Client: The target is a Fic family protein from Gammaproteobacteria, with this sequence: MSFVLAKTRFYEVYGDQLNDRQARIVSRVFAEGRKGFEDGITTRKYEAITKCPNRTASRDLSDLIAKGIIIPLPDGGRTTRYELTMVEPALPGLMRK

The starting antibody Fv, numbered sequentially along each chain, is: VH: QVQLVQSGAEMKKPGSSVKVSCKASGGSFSSHKTDWVRQAPGQGLEWMGGIIPLIGTAKYAEKFQGRLTITADRATNTAYMELSSLRFEDTAIYYCARLGSSGKTGEYTWYWGQGTLVTVSS VL: DIVMTQSPLSLPVTPGEPASISCRSNQSLDPDLISPLLNWYLQRPGQSPQVLIYFASNRQPGVPDRFSGSGSGTDFTLKISRVEAEDVGVYYCMQLYYKPYTFGPGTKVDIK

Modelled complex:
Amino acid sequence: MSFVLAKTRFYEVYGDQLNDRQARIVSRVFAEGRKGFEDGITTRKYEAITKCPNRTASRDLSDLIAKGIIIPLPDGGRTTRYELTMVEPALPGLMRK
Amino acid sequence: QVQLVQSGAEMKKPGSSVKVSCKASGGSFSSHKTDWVRQAPGQGLEWMGGIIPLIGTAKYAEKFQGRLTITADRATNTAYMELSSLRFEDTAIYYCARLGSSGKTGEYTWYWGQGTLVTVSS
Amino acid sequence: DIVMTQSPLSLPVTPGEPASISCRSNQSLDPDLISPLLNWYLQRPGQSPQVLIYFASNRQPGVPDRFSGSGSGTDFTLKISRVEAEDVGVYYCMQLYYKPYTFGPGTKVDIK
């Protein structure tokens, strides 16, 4: 499945739910490609990319979790990291719903 | 403003099924998660499952897996839940609820339907 | 599943006096120091639940400022600075970190 199709589907499903800061972090993860997804999102990375205070980053991230847009990565260290939810492409004949 | 309107009360016999509708008006429907929560008489609230209509795949609490089907009709902005093999303990008020934050505004709002009483009796 | 508990389960109050409700989870609701995914709802008699506080401490627009929420990790508190007659009902906390979302058992607030 191509990365372009996954990106297009992601924005189709979630794009209108993102504020400007959230859209910026999402754009950066897609621009970084496989490494961006593997590295994940932390509160620190969110602050650095969006240039917002910690309390804003914390609230924005909790909003994304509540919406199901990001999910925890498997524990590989002490800091929880989050990845974008990959949305299955709506391909004819391969997707039941 | 987002408004959730549910179908009317149902009287059902054990072993049958019930389908409850939740019609959304105002705001976007297809990209927003609709959840189902129930409350048995004199009891607390219990999350059952939810769906994002554009994704089309529902998530279910394990307790309801196999008996509960959640669907959405994007043409009518309506979510549905269907609970099969009804038992007496399924008597409850069933609510739909929607996390209604608009990312553009940054405000968080939650909307609940008015509830649908389902009574299971002989 | 994440287990939520509340204390007290029943809270008789006198109008004008403060009230406090505790909620506890068996897992942290704010890993990586995010805002805790913990909401507070009020269900008035005969009504649907309504959100009072989202993400532990943020007051929903339209909710009076006598309601406040605090806490982090596993321990959370809802406070009413001066209880009014309209505050009667059952208060629920709810976690939204992992599915299934789970509610506390509720705290019934009644006038003495």
């Amino acid at each position: 499945m191509s990365f372009v199709l996954a990106k297009t589907r992601f924005y189709e499903v979630y794009g209108d739910q993102l504020n400007d800061r959230q859209a910026r972090i999402v754009s950066r993860v897609f621009a970084e490609g496989r490494k961006g997804f593997e590295d994940g999102i932390t509160t620190r990375k969110y602050e650095a990319i969006t240039k917002c205070p910690n309390r804003t980053a914390s609230r924005d991230l909790s909003d994304l979790i509540a919406k199901g847009i990001i999910i925890p990565l498997p524990d590989g260290g002490r800091t929880t990291r989050y990845e974008l939810t990959m949305v299955e492409p709506a391909l004819p004949g391969l997707m039941r719903k | 403003q987002v408004q959730l309107v549910q179908s009317g009360a149902e009287m059902k016999k054990p072993g049958s099924s019930v389908k409850v509708s939740c019609k959304a008006s105002g705001g976007s429907f297809s990209s927003h998660k609709t959840d189902w929560v129930r409350q048995a008489p004199g009891q607390g609230l219990e999350w059952m499952g939810g769906i994002i209509p554009l994704i089309g795949t529902a998530k279910y609490a394990e307790k309801f897996q196999g008996r509960l089907t959640i669907t959405a009709d994007r043409a009518t902005n309506t979510a549905y839940m269907e609970l099969s093999s009804l038992r007496f303990e399924d008597t409850a008020i069933y609510y739909c609820a929607r996390l209604g934050s608009s990312g553009k505004t940054g405000e968080y709002t939650w909307y609940w339907g008015q509830g649908t009483l389902v009574t299971v009796s002989s | 599943d994440i287990v939520m508990t509340q204390s007290p389960l029943s809270l008789p109050v006198t109008p004008g006096e403060p009230a406090s409700i505790s909620c506890r989870s068996n897992q942290s609701l704010d890993p990586d120091l995010i805002s805790p995914l913990l909401n507070w709802y009020l269900q008035r008699p005969g009504q649907s639940p309504q959100v009072l506080i989202y993400f532990a401490s943020n007051r929903q627009p339209g909710v009076p400022d006598r309601f406040s929420g605090s806490g982090s990790g596993t321990d959370f508190t809802l406070k009413i600075s001066r209880v009014e007659a309209e505050d009667v009902g059952v208060y629920y906390c709810m976690q939204l970190y992992y599915k299934p979302y789970t509610f506390g058992p509720g705290t019934k607030v009644d006038i003495k």

Consultant: Every structure and outcome here is computed, and none has been confirmed by experiment.

Client: What does light-chain D32V do?

Consultant: The modelled interaction gets much weaker. Asp32, in CDR-L1, rests against target Thr80, and with valine the complex cannot be placed reliably. This spot probably prefers a polar side chain to a branched hydrocarbon. The starting design remains the baseline.

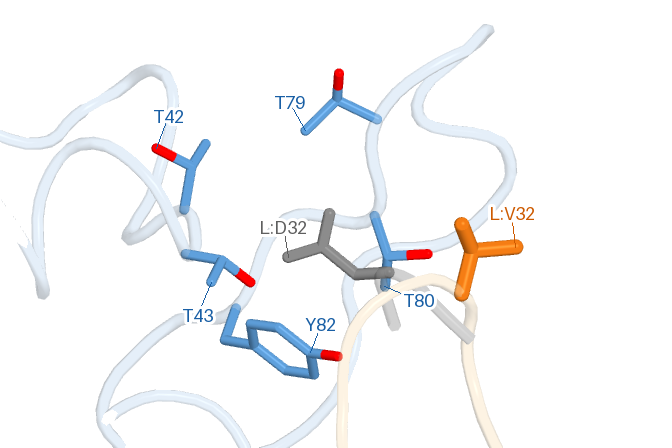
Light-chain D32V near target Thr43, Thr80 and Tyr82, with the old side chain gray, the new one orange and target residues blue. These views use one predicted model apiece and draw its polar contacts as dashes; the description keeps to bonds found in a majority of the models.

Client: How about light-chain L37M/F55M/Y97F?

Consultant: It is predicted to bind far more weakly, so the baseline stays. In CDR-L1, Leu37 covers target Ser62, Ile65 and Ala66, but methionine loses Ala66. In CDR-L2, Phe55 lies across target Ser62, Asp63 and Ala66, which methionine only grazes. In CDR-L3, Phe97 keeps tyrosine's contacts with target Ile65 and Pro72 and adds Tyr82. The binder also shifts, and the heavy chain lets go of target Gln17. Flexible methionines may cover this helix poorly, though no edit can be blamed individually.

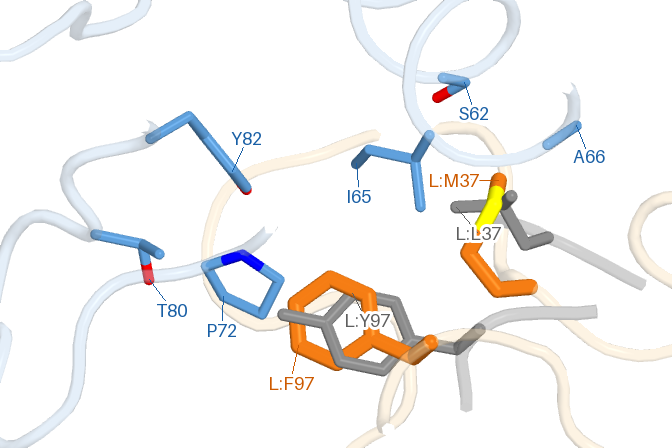
Light-chain L37M/Y97F beside target Ser62, Ile65, Ala66, Pro72 and Tyr82.

Client: And light-chain F55V alone?

Consultant: The modelled interaction weakens sharply, leaving no dependable binding arrangement. Valine is hydrophobic too, but probably too short to replace a ring spanning target Ser62, Asp63 and Ala66. Phe55 stays.

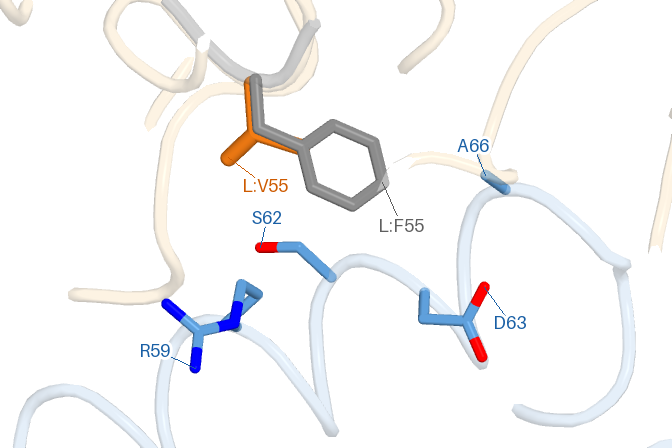
Light-chain F55V, laid onto the earlier pose, near target Ser62, Asp63 and Ala66.

Client: What happens with light-chain D30G?

Consultant: The design is predicted to bind more tightly and becomes the baseline. Neither residue at this CDR-L1 position holds a lasting contact with the target. However, neighboring Pro31 gains contact with target Pro72 and Tyr82, and heavy-chain Tyr108 gains a hydrogen bond to target Asp60. Glycine's backbone freedom may let the loop settle better.

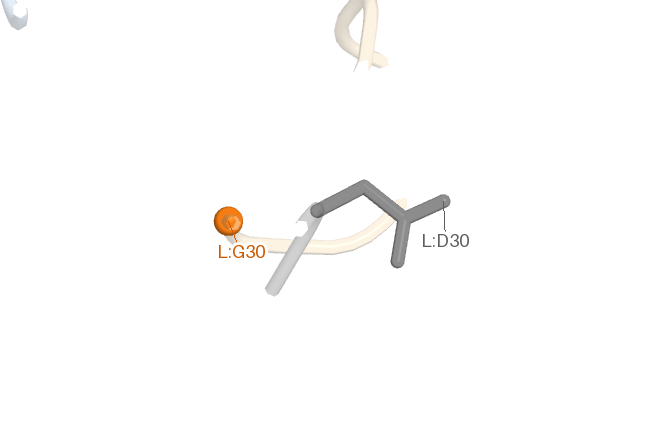
Light-chain D30G, with the old binder laid onto the new pose and no target residue close enough to draw.

Client: What about heavy-chain L54V with light-chain P31I/L33T?

Consultant: The modelled interaction gets much weaker, and the edits are dropped. In CDR-H2, Val54 keeps leucine's contacts with target Glu12 and Val13 and makes a backbone hydrogen bond to Arg9. Light-chain Thr33 keeps the backbone bond to target Ser58 and adds bonds to Thr43. Ile31 retains target Thr80 but loses proline's contacts with Pro72 and Tyr82. That loss may contribute, and the added hydrogen bonds do not rescue the combination.

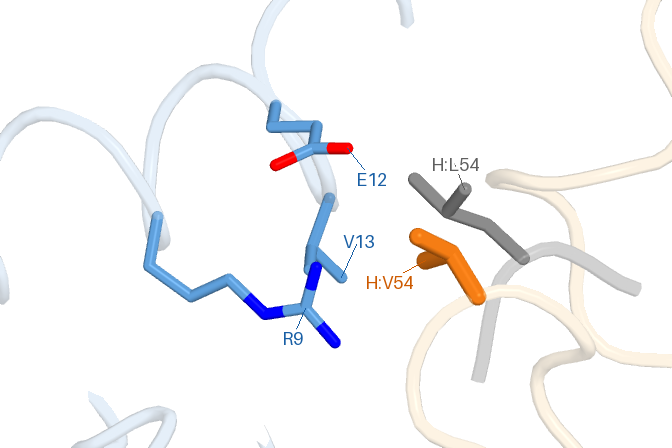
Heavy-chain L54V beside target Arg9, Glu12 and Val13.

Client: How does heavy-chain S31N/S101R with light-chain Y54R fare?

Consultant: It is predicted to bind much more weakly, with no trustworthy placement, so the baseline holds. There, heavy-chain Ser31 in CDR-H1 bonds through its backbone to target Gln17, and Ser101 in CDR-H3 brushes Gln17 and Lys67. Light-chain framework Tyr54 lies against target Arg59. New arginines near Lys67 and Arg59 could be repelled, but that is an inference from a combined change.

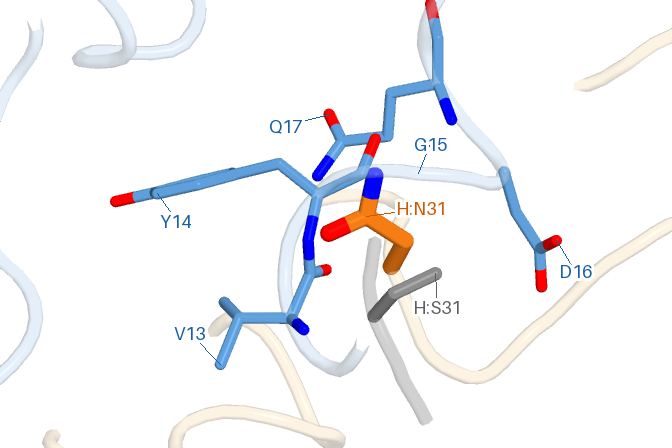
Heavy-chain S31N, laid onto the earlier pose, near target Val13, Asp16 and Gln17.

Client: And light-chain L37N?

Consultant: The modelled interaction falls off steeply, and the position of the binder becomes uncertain. Leu37 meets target Ser62, Ile65 and Ala66, a largely nonpolar patch where asparagine's amide would probably lose water without finding good partners. The baseline keeps leucine.

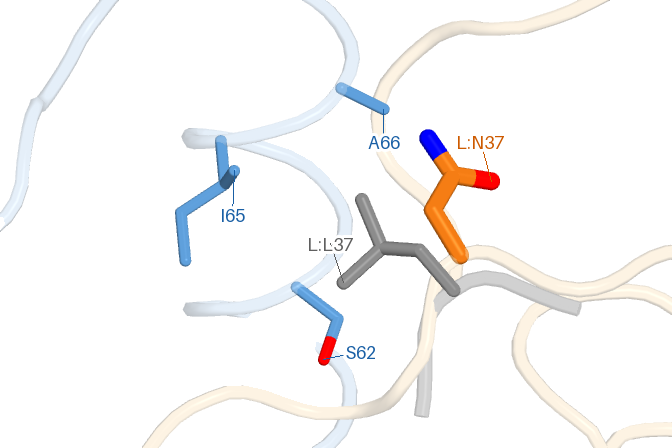
Light-chain L37N, laid onto the earlier pose, near target Ser62, Ile65 and Ala66.

Client: What does heavy-chain I55P do?

Consultant: The modelled interaction is about the same, so the edit is not adopted. Proline touches target Val13 from CDR-H2 as isoleucine does, suggesting that a compact nonpolar residue suffices. Heavy-chain His32 loses target Gln17 and Leu54 loses Glu12, at little apparent cost.

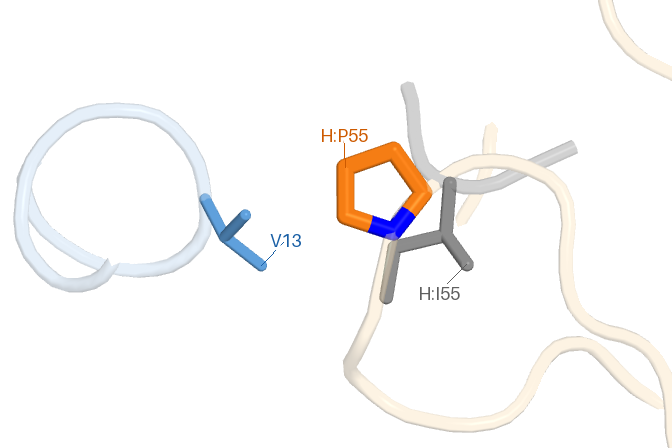
Heavy-chain I55P beside target Val13.

Client: How about heavy-chain G103A with light-chain P31L/Y97R?

Consultant: This is predicted to bind far more weakly and is set aside. Ala103, in CDR-H3, skims target Asn19 where glycine has no regular partner. Light-chain Leu31 keeps target Tyr82 but loses Pro72 and Thr80, and Arg97 gives up tyrosine's contact with Ile65. Thinner coverage of this hydrophobic patch is a plausible cause, despite a new hydrogen bond from light-chain Tyr101 to the backbone of target Ala66.

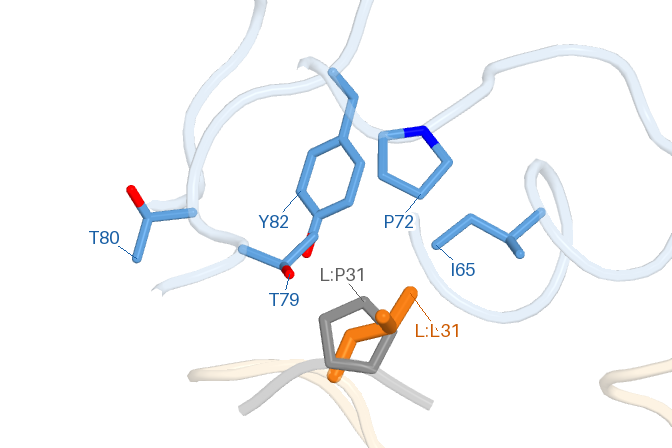
Light-chain P31L near target Pro72, Thr80 and Tyr82.

Client: And light-chain Y97L by itself?

Consultant: The modelled interaction gets weaker, so Tyr97 stays. Leucine only just reaches target Ile65, against which tyrosine sits. Light-chain Pro31 also loses target Pro72, and Asn58 loses Arg59. Hydrophobicity alone seems insufficient here, and the ring's reach probably matters.

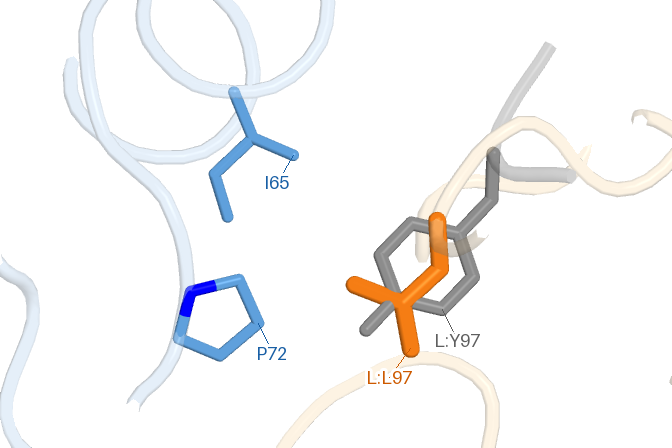
Light-chain Y97L near target Ile65 and Pro72.

Client: What comes of heavy-chain L54W/Y108M with light-chain N58K?

Consultant: Predicted binding is much weaker, no convincing complex forms, and the baseline stands. Tryptophan may crowd Leu54's place against target Glu12 and Val13. Methionine cannot reproduce the hydrogen bond to target Asp60 from CDR-H3 Tyr108, which also touches Arg59 and Asp63. Lysine puts a positive charge where CDR-L2 Asn58 meets target Arg59. Any of these could contribute.

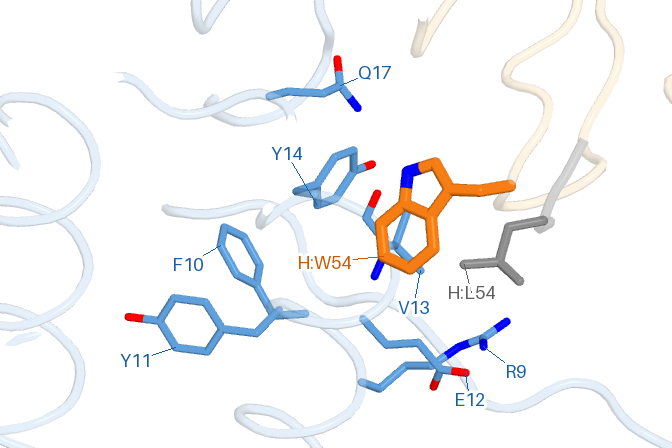
Heavy-chain L54W, laid onto the earlier pose, near target Arg9, Glu12 and Val13.

Client: What about heavy-chain T57D with light-chain P31S/L33S?

Consultant: The modelled interaction is essentially unchanged, and so is the baseline. Position 57, in CDR-H2, does not engage the target consistently either way. Light-chain Ser31 trades proline's contacts with target Pro72, Thr80 and Tyr82 for a hydrogen bond to Tyr82, while Ser33 keeps the backbone bond to Ser58 and adds bonds to Thr43. Polar gains may offset the lost packing, so proline is not indispensable.

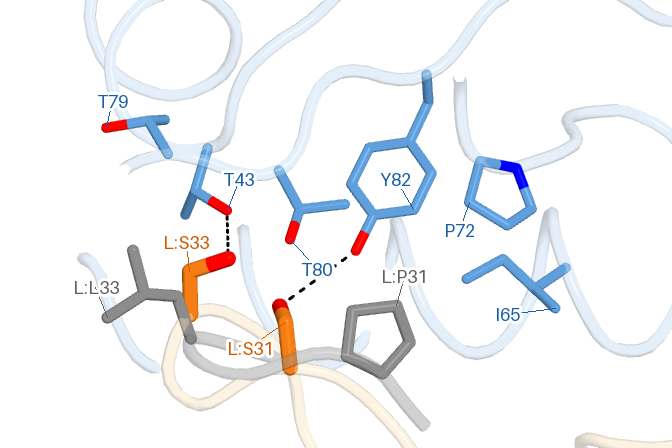
Light-chain P31S/L33S near target Thr43, Pro72, Thr80 and Tyr82.

Client: And heavy-chain S31G?

Consultant: The modelled interaction gets stronger, making this the baseline. The hydrogen bond to target Gln17 survives because it uses the binder's backbone. Heavy-chain Ser101 gains a bond to target Asp63, and light-chain Ser35 a backbone bond to Ser58, although Ile34 loses Tyr82. Glycine may allow a small adjustment that seats both chains better.

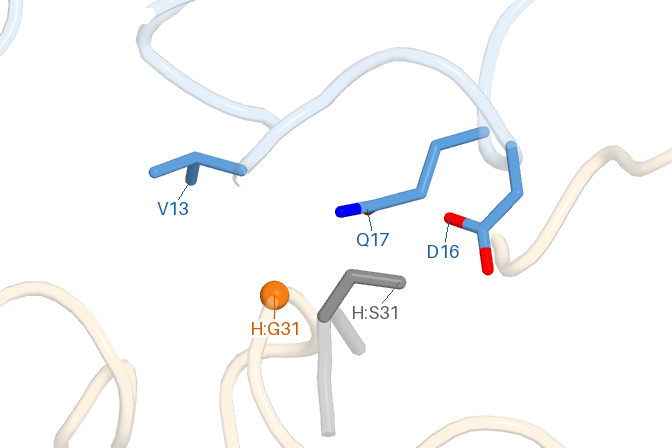
Heavy-chain S31G near target Val13, Asp16 and Gln17.

Client: What does heavy-chain Y108Q with light-chain I34A/L37P do?

Consultant: It is predicted to bind more tightly, and all three edits enter the baseline. Gln108 gives up tyrosine's contacts with target Asp60 and Asp63. In CDR-L1, Ala34 replaces isoleucine's packing against target Ser58 and Leu61 with a backbone bond to Ser58, and Pro37 retains only Ser62. But the binder repositions: heavy-chain Ile52 reaches target Tyr14, and light-chain Asp32 bonds to Thr43 and rests against Thr80. The gain may come from this new fit, and cannot be assigned to one edit.

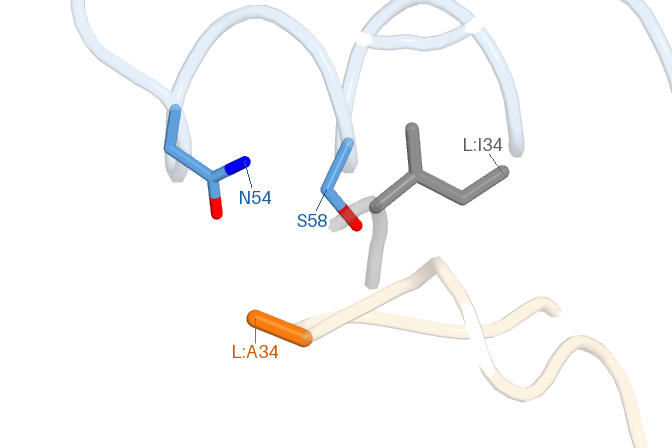
Light-chain I34A, with the old binder laid onto the new pose, near target Asn54 and Ser58.

Client: How about heavy-chain I55Y with light-chain P31Q/Y97V?

Consultant: The modelled interaction gets weaker, so the baseline holds. Tyr55 keeps target Val87 and reaches Glu88 but leaves Val13. Light-chain Gln31 grazes target Thr80, as proline does, and also Arg78. Val97 keeps target Ile65 but loses Pro72 and Tyr82, including the hydrogen bond, and Asp32 loses its hold on Tyr82. This fits the earlier cost of removing the ring at 97, though the edits are not separated.

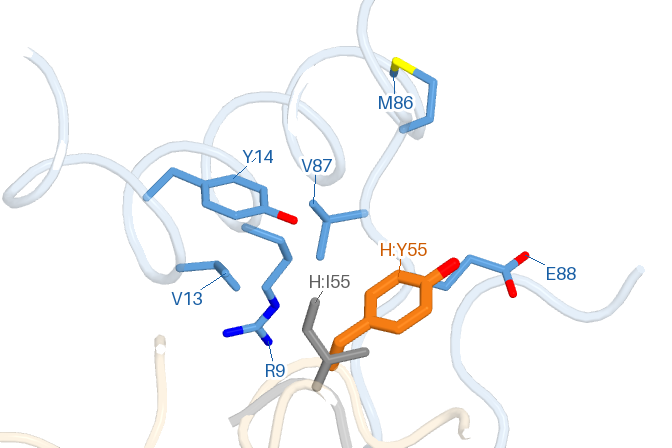
Heavy-chain I55Y near target Val13, Val87 and Glu88.

Client: Which design is best overall?

Consultant: The one with heavy-chain S31G/Y108Q and light-chain D30G/I34A/L37P. It is predicted to bind far more tightly than the start, with a confidently modelled interface: VH: QVQLVQSGAEMKKPGSSVKVSCKASGGSFSGHKTDWVRQAPGQGLEWMGGIIPLIGTAKYAEKFQGRLTITADRATNTAYMELSSLRFEDTAIYYCARLGSSGKTGEQTWYWGQGTLVTVSS VL: DIVMTQSPLSLPVTPGEPASISCRSNQSLGPDLASPPLNWYLQRPGQSPQVLIYFASNRQPGVPDRFSGSGSGTDFTLKISRVEAEDVGVYYCMQLYYKPYTFGPGTKVDIK

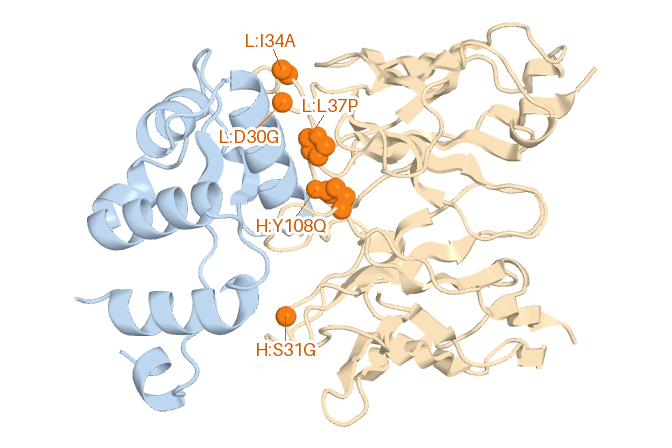
The whole final complex, with the target pale blue, the binder pale orange and side chains that differ from the start as orange spheres.

Client: What does this target want from a binder?

Consultant: The predictions favor aromatic rings at two light-chain positions: Phe55 across target Ser62, Asp63 and Ala66, and Tyr97 against Ile65, Pro72 and Tyr82. They favor light-chain Asp32 among the hydroxyls of target Thr43, Thr80 and Tyr82, and small residues at 34 and 35 whose backbones bond to target Ser58.

On the heavy chain, moderately sized nonpolar residues at 52, 54 and 55 cover the area around target Val13 and Tyr14, while Ser102 bonds to Asp63 and Lys67. Glycine helps at heavy-chain 31 and light-chain 30, perhaps by easing the loops into place.

In the light chain, the predictions argue against valine at 32, small aliphatic replacements for either ring, and asparagine at 37, where leucine or, in combination, proline serves. Positive charges near target Arg59 and Lys67 also look unfavorable, though that evidence comes only from combined edits.